# Substitutions in a minibinder against phospholipase C

The target was phospholipase C from Acetobacteraceae, possibly a single domain of the protein.

Target sequence: MTSLFDFAQTNRQWEASLPRTDSYLADTRKSCTLPKPVVPARQTMPKQEAGQRPARALPYVLHANRLSHGALELANEGTQGAVLRIRDGYTARHYTLAAGQRLSVPLEAKAGQPLTVHGPNGFFRAFYGQDLPECRLRYDPAQSSVFLSLLHAGQAPRMLRIEDGYTHARHTVTVPPDAETATSWLLAASDNWYDLAVYDAHDGTLLMQFAGHMENGKPSRTDPHMGR

Starting binder: HLELIFVMYEQSLIDTDQELRVGDQVQLTFVLKNGDEKIVDGVVSWKYPHEKGIYQVDFDNPDEQGLDPNDVERVKEVRVRH

The predicted pose of the binder on its target:
């Protein structure tokens, strides 16, 4: 419980004092000590230079799902602690999630500013705007797939276009009012990397983005975009 | 421009105008809360394609390099090694 109290205090001070007082916010974060990960012996990158490279399995299984009531649900279902940075406009907050930890973080809506979440190994979530369908990502490593579950509370169906930046797969999906709709996304061709952008199908507005790497406990390859 | 997004025991995420490529071996110079500097060797392991300038650096031998993320204030410099 110490980390929840400390993070709330630290984030408030950070918002009030930036940008030239980052050291002050970092000092107050000491009470939310990041646990030292338990990792295997140091592994080296492969010797060959040829685009993608083999990569060791990482111990993080992360979630950040924006709830309709302005909260961000964070989870680490992995085996080691991780840090997520949440930026809401020009302010940023850091949350340390221990293995198995879940947190619900209240958010202040800021018009015209995206809510973004950055984490280890390409983990990224972005939420643009105020009237978003609820969208949750679920991993299915056994099928090399992720699922997006969509829920829309409006009076009319909402049509979304979802695209994966790695595979270029596209789905147009209609989300009926008050009915949960799920879509699935195969990741085998992108070595379990995903980059799902959710657009409003009527006007093309980018609403949400879900990017990262799905870990399955086995070695994989580095990001196929390789600094492009 | 160079900003520390976060730091962990084995990796850091940075935002920089410097052009880096996945596979680059780099040195990060961190400024600690006490004002000291700490140099950490690593490799660029990831580049986010939708936000320019965001890179992950995996640290070489993180247990041996002795960086405590809780001591870190900011990152001062990224230098590519060859």
């Amino acid at each position: 419980m110490t980390s929840l109290f400390d993070f709330a205090q630290t984030n408030r001070q950070w918002e009030a004092s930036l940008p030239r007082t980052d050291s002050y916010l970092a000092d107050t974060r000491k009470s939310c000590t990041l646990p030292k990960p338990v990792v295997p012996a140091r592994q080296t990158m492969p010797k060959q230079e040829a685009g993608q490279r083999p990569a060791r399995a990482l111990p993080y299984v992360l979630h950040a799902n924006r709830l309709s009531h302005g909260a961000l649900e964070l989870a680490n279902e992995g085996t080691q602690g991780a840090v997520l940075r949440i930026r809401d406009g020009y302010t940023a907050r850091h949350y340390t999630l221990a293995a198995g930890q879940r947190l619900s973080v209240p958010l202040e809506a800021k018009a015209g500013q995206p809510l973004t979440v950055h984490g280890p190994n390409g983990f990224f979530r972005a939420f643009y705007g105020q009237d978003l369908p609820e969208c949750r990502l679920r991993y299915d490593p056994a099928q090399s797939s992720v699922f997006l579950s969509l829920l829309h509370a409006g009076q009319a169906p909402r049509m979304l276009r979802i695209e994966d930046g790695y595979t270029h797969a596209r789905h147009t999906v209609t989300v009926p009012p008050d009915a949960e709709t799920a879509t699935s996304w195969l990741l085998a061709a992108s070595d379990n990397w995903y980059d799902l952008a959710v657009y409003d199908a009527h006007d093309g507005t980018l609403l949400m983005q879900f990017a990262g790497h799905m870990e399955n406990g086995k070695p994989s390859r580095t990001d196929p975009h390789m600094g492009r | 421009h160079l900003e520390l997004i976060f730091v962990m025991y084995e990796q850091s995420l940075i935002d920089t105008d410097q052009e880096l490529r996945v596979g680059d071996q780099v040195q990060l110079t961190f400024v600690l809360k006490n004002g000291d500097e700490k140099i950490v060797d690593g490799v660029v392991s990831w580049k986010y394609p939708h936000e320019k300038g965001i890179y992950q650096v995996d640290f070489d031998n993180p247990d041996e390099q002795g960086l405590d993320p809780n001591d870190v204030e900011r990152v001062k410099e990224v230098r590519v090694r060859h």

All structures and changes in binding described here were computed, not measured.

## 1. K33->R

Compared with the starting template, K33->R was computed to be flat for binding. Neither lysine nor arginine made steady contact with the target from this binder loop. The pose shifted, but the exchange preserved the positive charge and found no new partner for it.

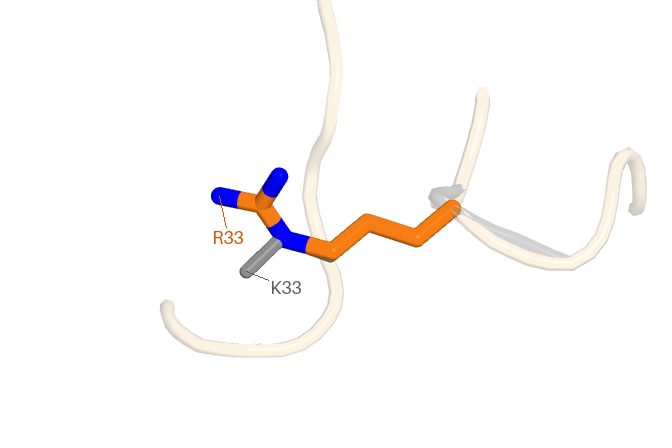
K33->R with the old binder overlaid on the new pose, in the close-up colors of gray for the old side chain, orange for the new and blue for target residues, none of which is near enough to appear here. Here and below, any dashes link polar atoms that lie close in one sampled model; some don't hold up in repeat predictions, and the text doesn't count them.

## 2. K47->E

When K47->E was modeled, the stability of the complex was essentially unaffected. The lysine, on the binder's fourth strand, had only grazed target D223 and R228, and the glutamate had no lasting contact. Such marginal interactions apparently mattered too little for a charge reversal to register.

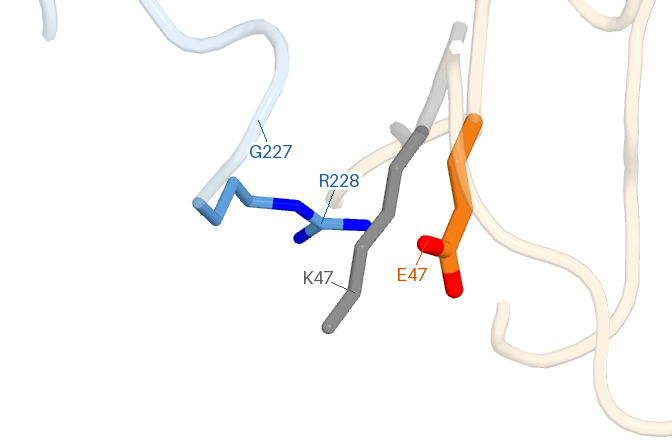
K47->E with target G227 and R228.

## 3. P69->A

With P69->A, the binder was predicted to bind about as strongly as the template. Alanine gave up the loop proline's packing against target L34. In the adjusted pose, however, binder E10 packed against target Y60 and binder Q11 formed a hydrogen bond to the backbone of target N121, which may have offset the loss.

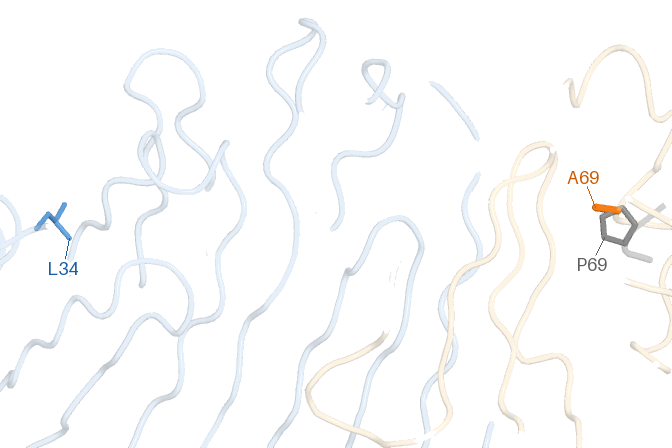
P69->A with target L34.

## 4. E73->V

The computed effect of E73->V on binding was neutral. Neither side chain engaged the target consistently from the binder's sixth strand. A new hydrogen bond from binder Q56 to the backbone of target G122 brought no evident benefit.

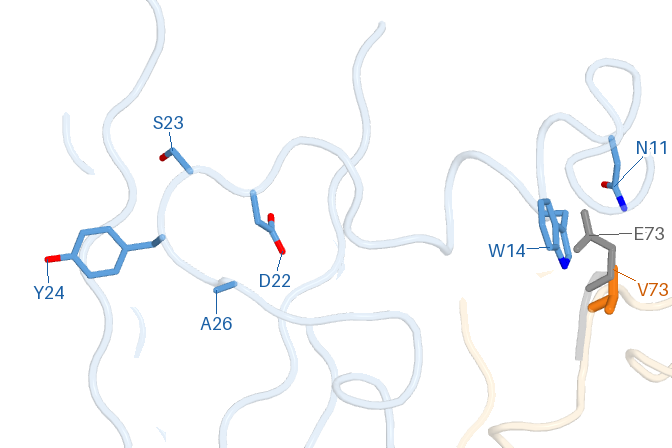
E73->V with target N11, W14, D22, S23, Y24 and A26.

## 5. I5->E

Modeling I5->E greatly destabilized the complex. The isoleucine, on the binder's first strand, had packed against target R85 while making a backbone hydrogen bond to target H94. Glutamate might have seemed a natural partner for arginine, but the variant could not be placed reliably on the target. The position probably needed a nonpolar surface against the arginine's hydrocarbon stem more than an opposite charge.

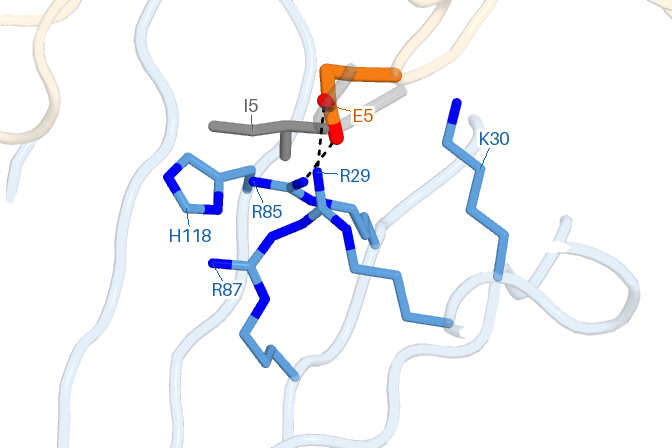
I5->E with target R29, K30, R85, R87 and H118.

## 6. L13->F

The L13->F variant was expected to bind far less strongly than the template. Leucine had rested against target H118 from the binder's second strand, whereas phenylalanine left the binding mode uncertain. The larger, rigid ring may not have fitted, although there were no dependable new contacts with which to test that explanation.

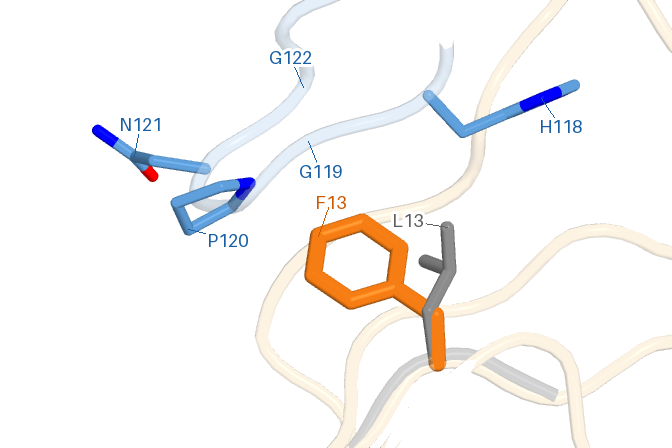
L13->F, overlaid on the earlier design's pose, with target H118, G119, P120, N121 and G122.

## 7. E51->N

Against the template, E51->N came out flat for predicted binding. Asparagine reproduced both the loop glutamate's hydrogen bond to target H118 and its packing against target F124. A neutral polar group therefore seemed sufficient, and the negative charge dispensable.

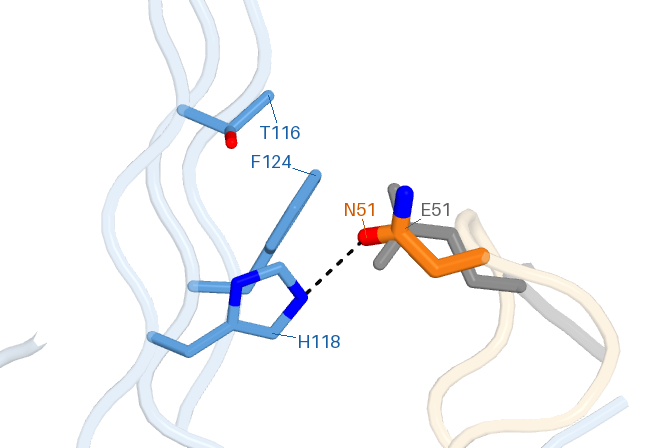
E51->N with target T116, H118 and F124.

## 8. P49->R

When P49->R was modeled, the complex was stabilized, and this variant became the template. The loop proline had made only glancing contact with target D195, but the long, positively charged arginine formed a salt bridge with it. As the pose shifted, binder Y48 gained a hydrogen bond to the backbone of target N121, and binder Q56 packed against the same residue, while binder L13 lost its packing on target H118. Charge pairing was the likeliest source of the gain, although removing proline may also have freed the loop to settle differently.

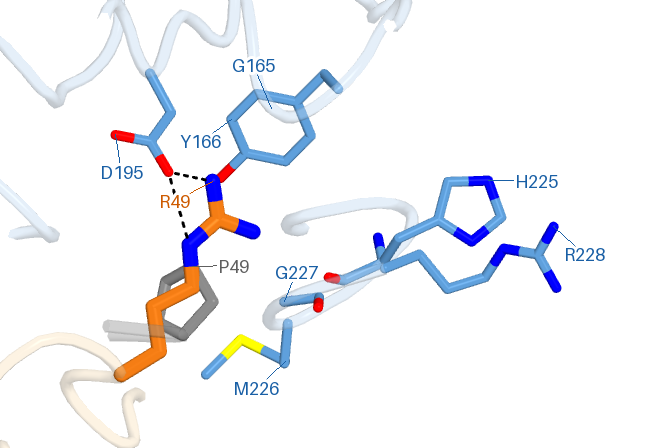
P49->R with target D195 and nearby G165, Y166, H225, M226, G227 and R228.

## 9. I54->E

With I54->E, the binder was predicted to bind much less strongly than the new template. Glutamate, on the fifth strand, retained isoleucine's packing against target H118 and added a hydrogen bond to it. However, binder E51 lost its own bond to that histidine, and binder W46 and Y48 lost their contacts with target N121. Fresh packing by binder Q11, L13 and Y48 did not compensate. The new carboxylate plausibly competed with binder E51 and paid a price for shedding water at a site better suited to a hydrophobic residue.

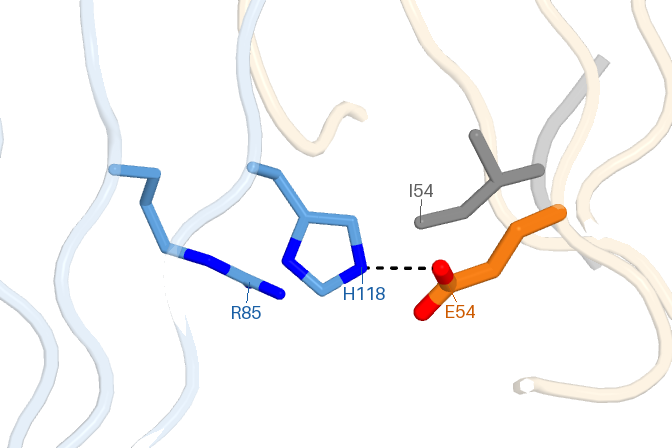
I54->E with target R85 and H118.

## 10. P69->L

The computed effect of P69->L was strongly negative for binding. In this template the loop proline had no steady contact, whereas leucine packed against target V83 with the binder in a different pose. Since alanine had been tolerated in the starting design, leucine's bulk was a likelier cause than the loss of proline. The added hydrophobic contact seemed to come at the expense of the original arrangement.

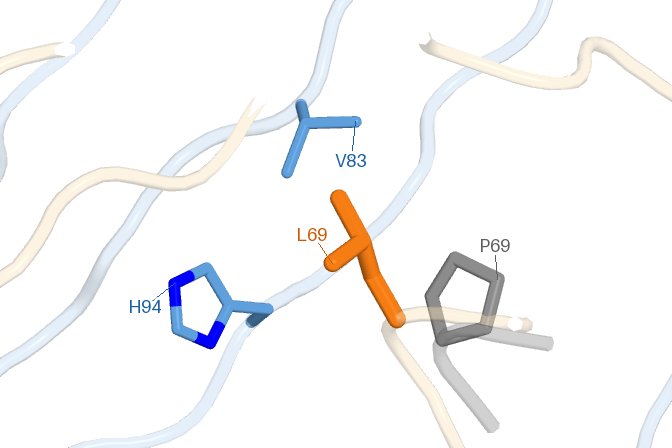
P69->L with target V83 and H94, the old binder overlaid on the new pose.

## 11. E73->D

Modeling E73->D left the complex about as stable as before. Aspartate formed a salt bridge with target K30, where glutamate had lacked a steady partner, but binder Q56 stopped packing against target N121. Together with the valine variant, this suggested a permissive position where even an ion pair offered little net advantage.

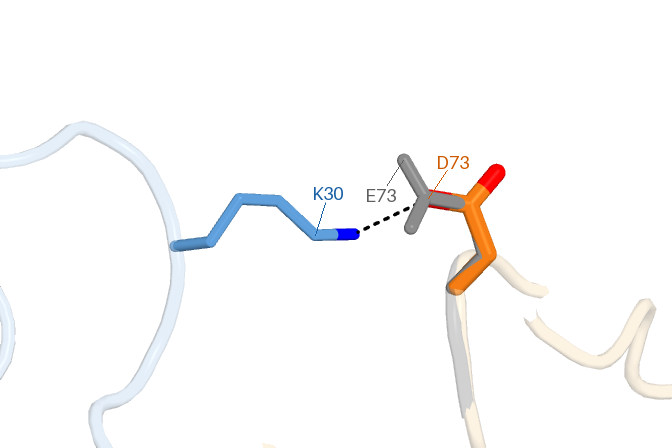
E73->D with target K30, the old binder overlaid on the new pose.

## 12. I5->L

The I5->L variant was expected to bind about as strongly as the template. Leucine kept the packing against target R85 and the backbone hydrogen bond to target H94. It added a backbone bond to target R85, with which binder E3 also formed a salt bridge. Set beside the glutamate result, this implied that aliphatic character mattered more at this strand position than the exact branching.

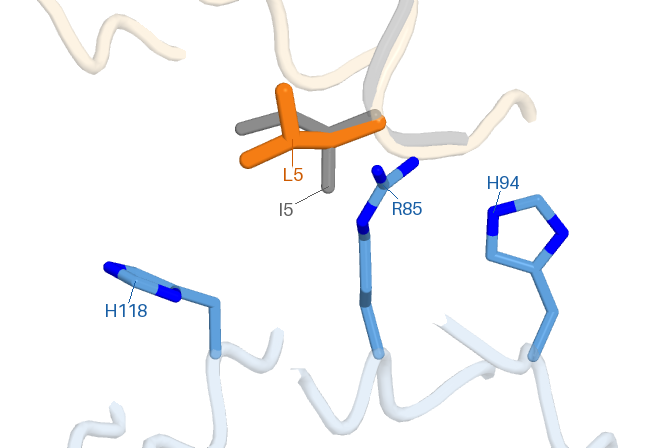
I5->L with target R85, H94 and H118, the old binder overlaid on the new pose.

## 13. N70->Y

Relative to the template, N70->Y was computed to be sharply negative for binding. The loop asparagine had bonded to the backbone of target L34 in the starting design, but had no steady contact in this template. With tyrosine, no trustworthy pose emerged. Crowding by the ring or a change in loop shape was possible, but the contacts did not explain so large a loss.

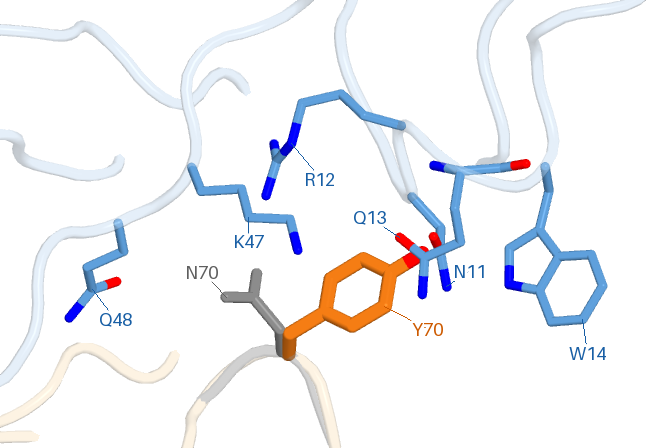
N70->Y, overlaid on the earlier design's pose, with target N11, R12, Q13, W14, K47 and Q48.

## 14. W46->H

When W46->H was modeled, the complex gained stability, and the substitution joined P49->R in the template. Tryptophan had packed against target N121, G122, W193 and M226 from the fourth strand, and histidine retained only G122 and W193. Binder Y48 and Q56 also lost interactions with target N121, while binder Q11 came to rest on target P120 and binder K47 on target G227. The smaller, more polar ring may have let the binder seat more comfortably while preserving the aromatic contact with target W193.

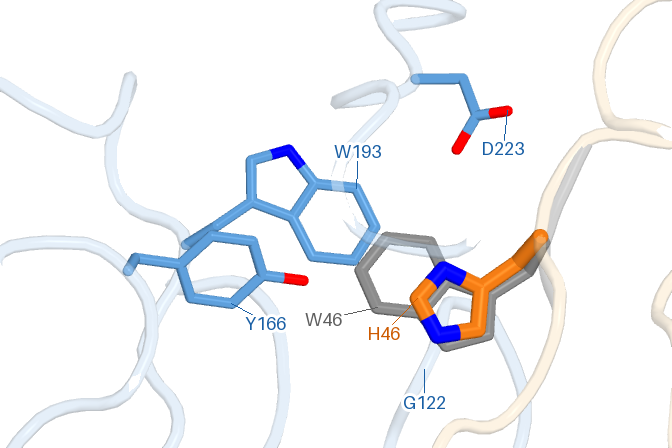
W46->H with target G122, Y166, W193 and D223, the old binder overlaid on the new pose.

## 15. H50->R

With H50->R, the binder was predicted to bind far less strongly than the updated template. The loop histidine had packed against target F124, D195 and Q209 and hydrogen-bonded to D195. Arginine still touched F124 and Q209, but met D195 through a salt bridge. Binder H46 gained a hydrogen bond to target D223, while binder M8 and P69 lost their packing on target L34. With binder R49 already paired to target D195, an adjacent arginine may have been redundant, and a poorer fit than the compact ring.

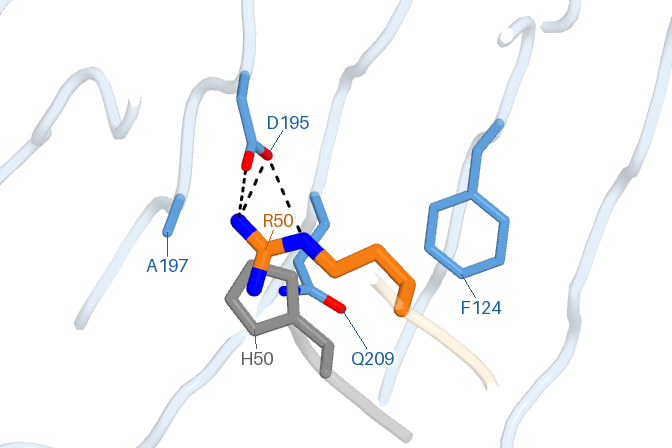
H50->R with target F124, D195, A197 and Q209.

## 16. E10->D

The computed effect of E10->D was negative for binding. The loop glutamate had only brushed target R56 and Q80, whereas aspartate formed a hydrogen bond to target Y60. Binder M8 and Y9 meanwhile lost packing against target L34, and binder Y9 against target P35 as well. The shorter side chain may have drawn the loop toward target Y60 at the cost of more valuable hydrophobic contacts.

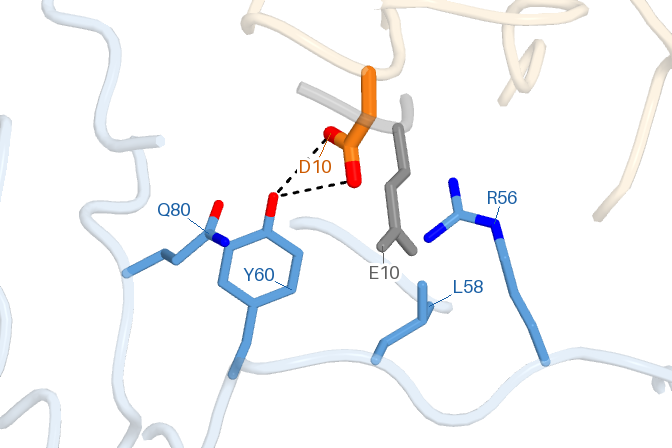
E10->D with target R56, L58, Y60 and Q80.

## The resulting design and the target's preferences

The best design carried W46->H/P49->R. It had a confidently modeled interface and was predicted to bind far better than the starting binder.

Final binder: HLELIFVMYEQSLIDTDQELRVGDQVQLTFVLKNGDEKIVDGVVSHKYRHEKGIYQVDFDNPDEQGLDPNDVERVKEVRVRH

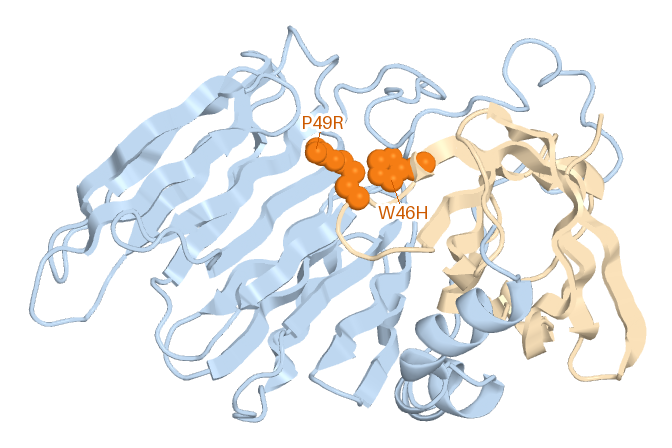
The final complex, with the target in pale blue, the binder in pale orange and the side chains that differ from the start as orange spheres.

The predictions favored a largely hydrophobic first strand and adjoining loop. Binder position 5 called for isoleucine or leucine against target R85, with a backbone bond to target H94. Binder F6 and M8 covered target V83 and P120, and binder Y9 lay along target L34 to P37, although these binder residues were never varied.

Across binder positions 46 to 54, the predictions favored histidine over tryptophan at 46 beside target W193, arginine at 49 paired with target D195, and histidine at 50 against target F124, D195 and Q209. Target H118 was well served by a hydrogen-bonding glutamate or asparagine at binder position 51 and a nonpolar isoleucine at 54. Binder positions 33, 47 and 73 tolerated the changes tried.

The substitutions to avoid, on these predictions, were glutamate at binder positions 5 and 54, arginine at 50, aspartate at 10, and bulkier side chains at 13, 69 and 70. A new hydrogen bond or salt bridge did not by itself improve predicted binding, particularly when established contacts were lost elsewhere.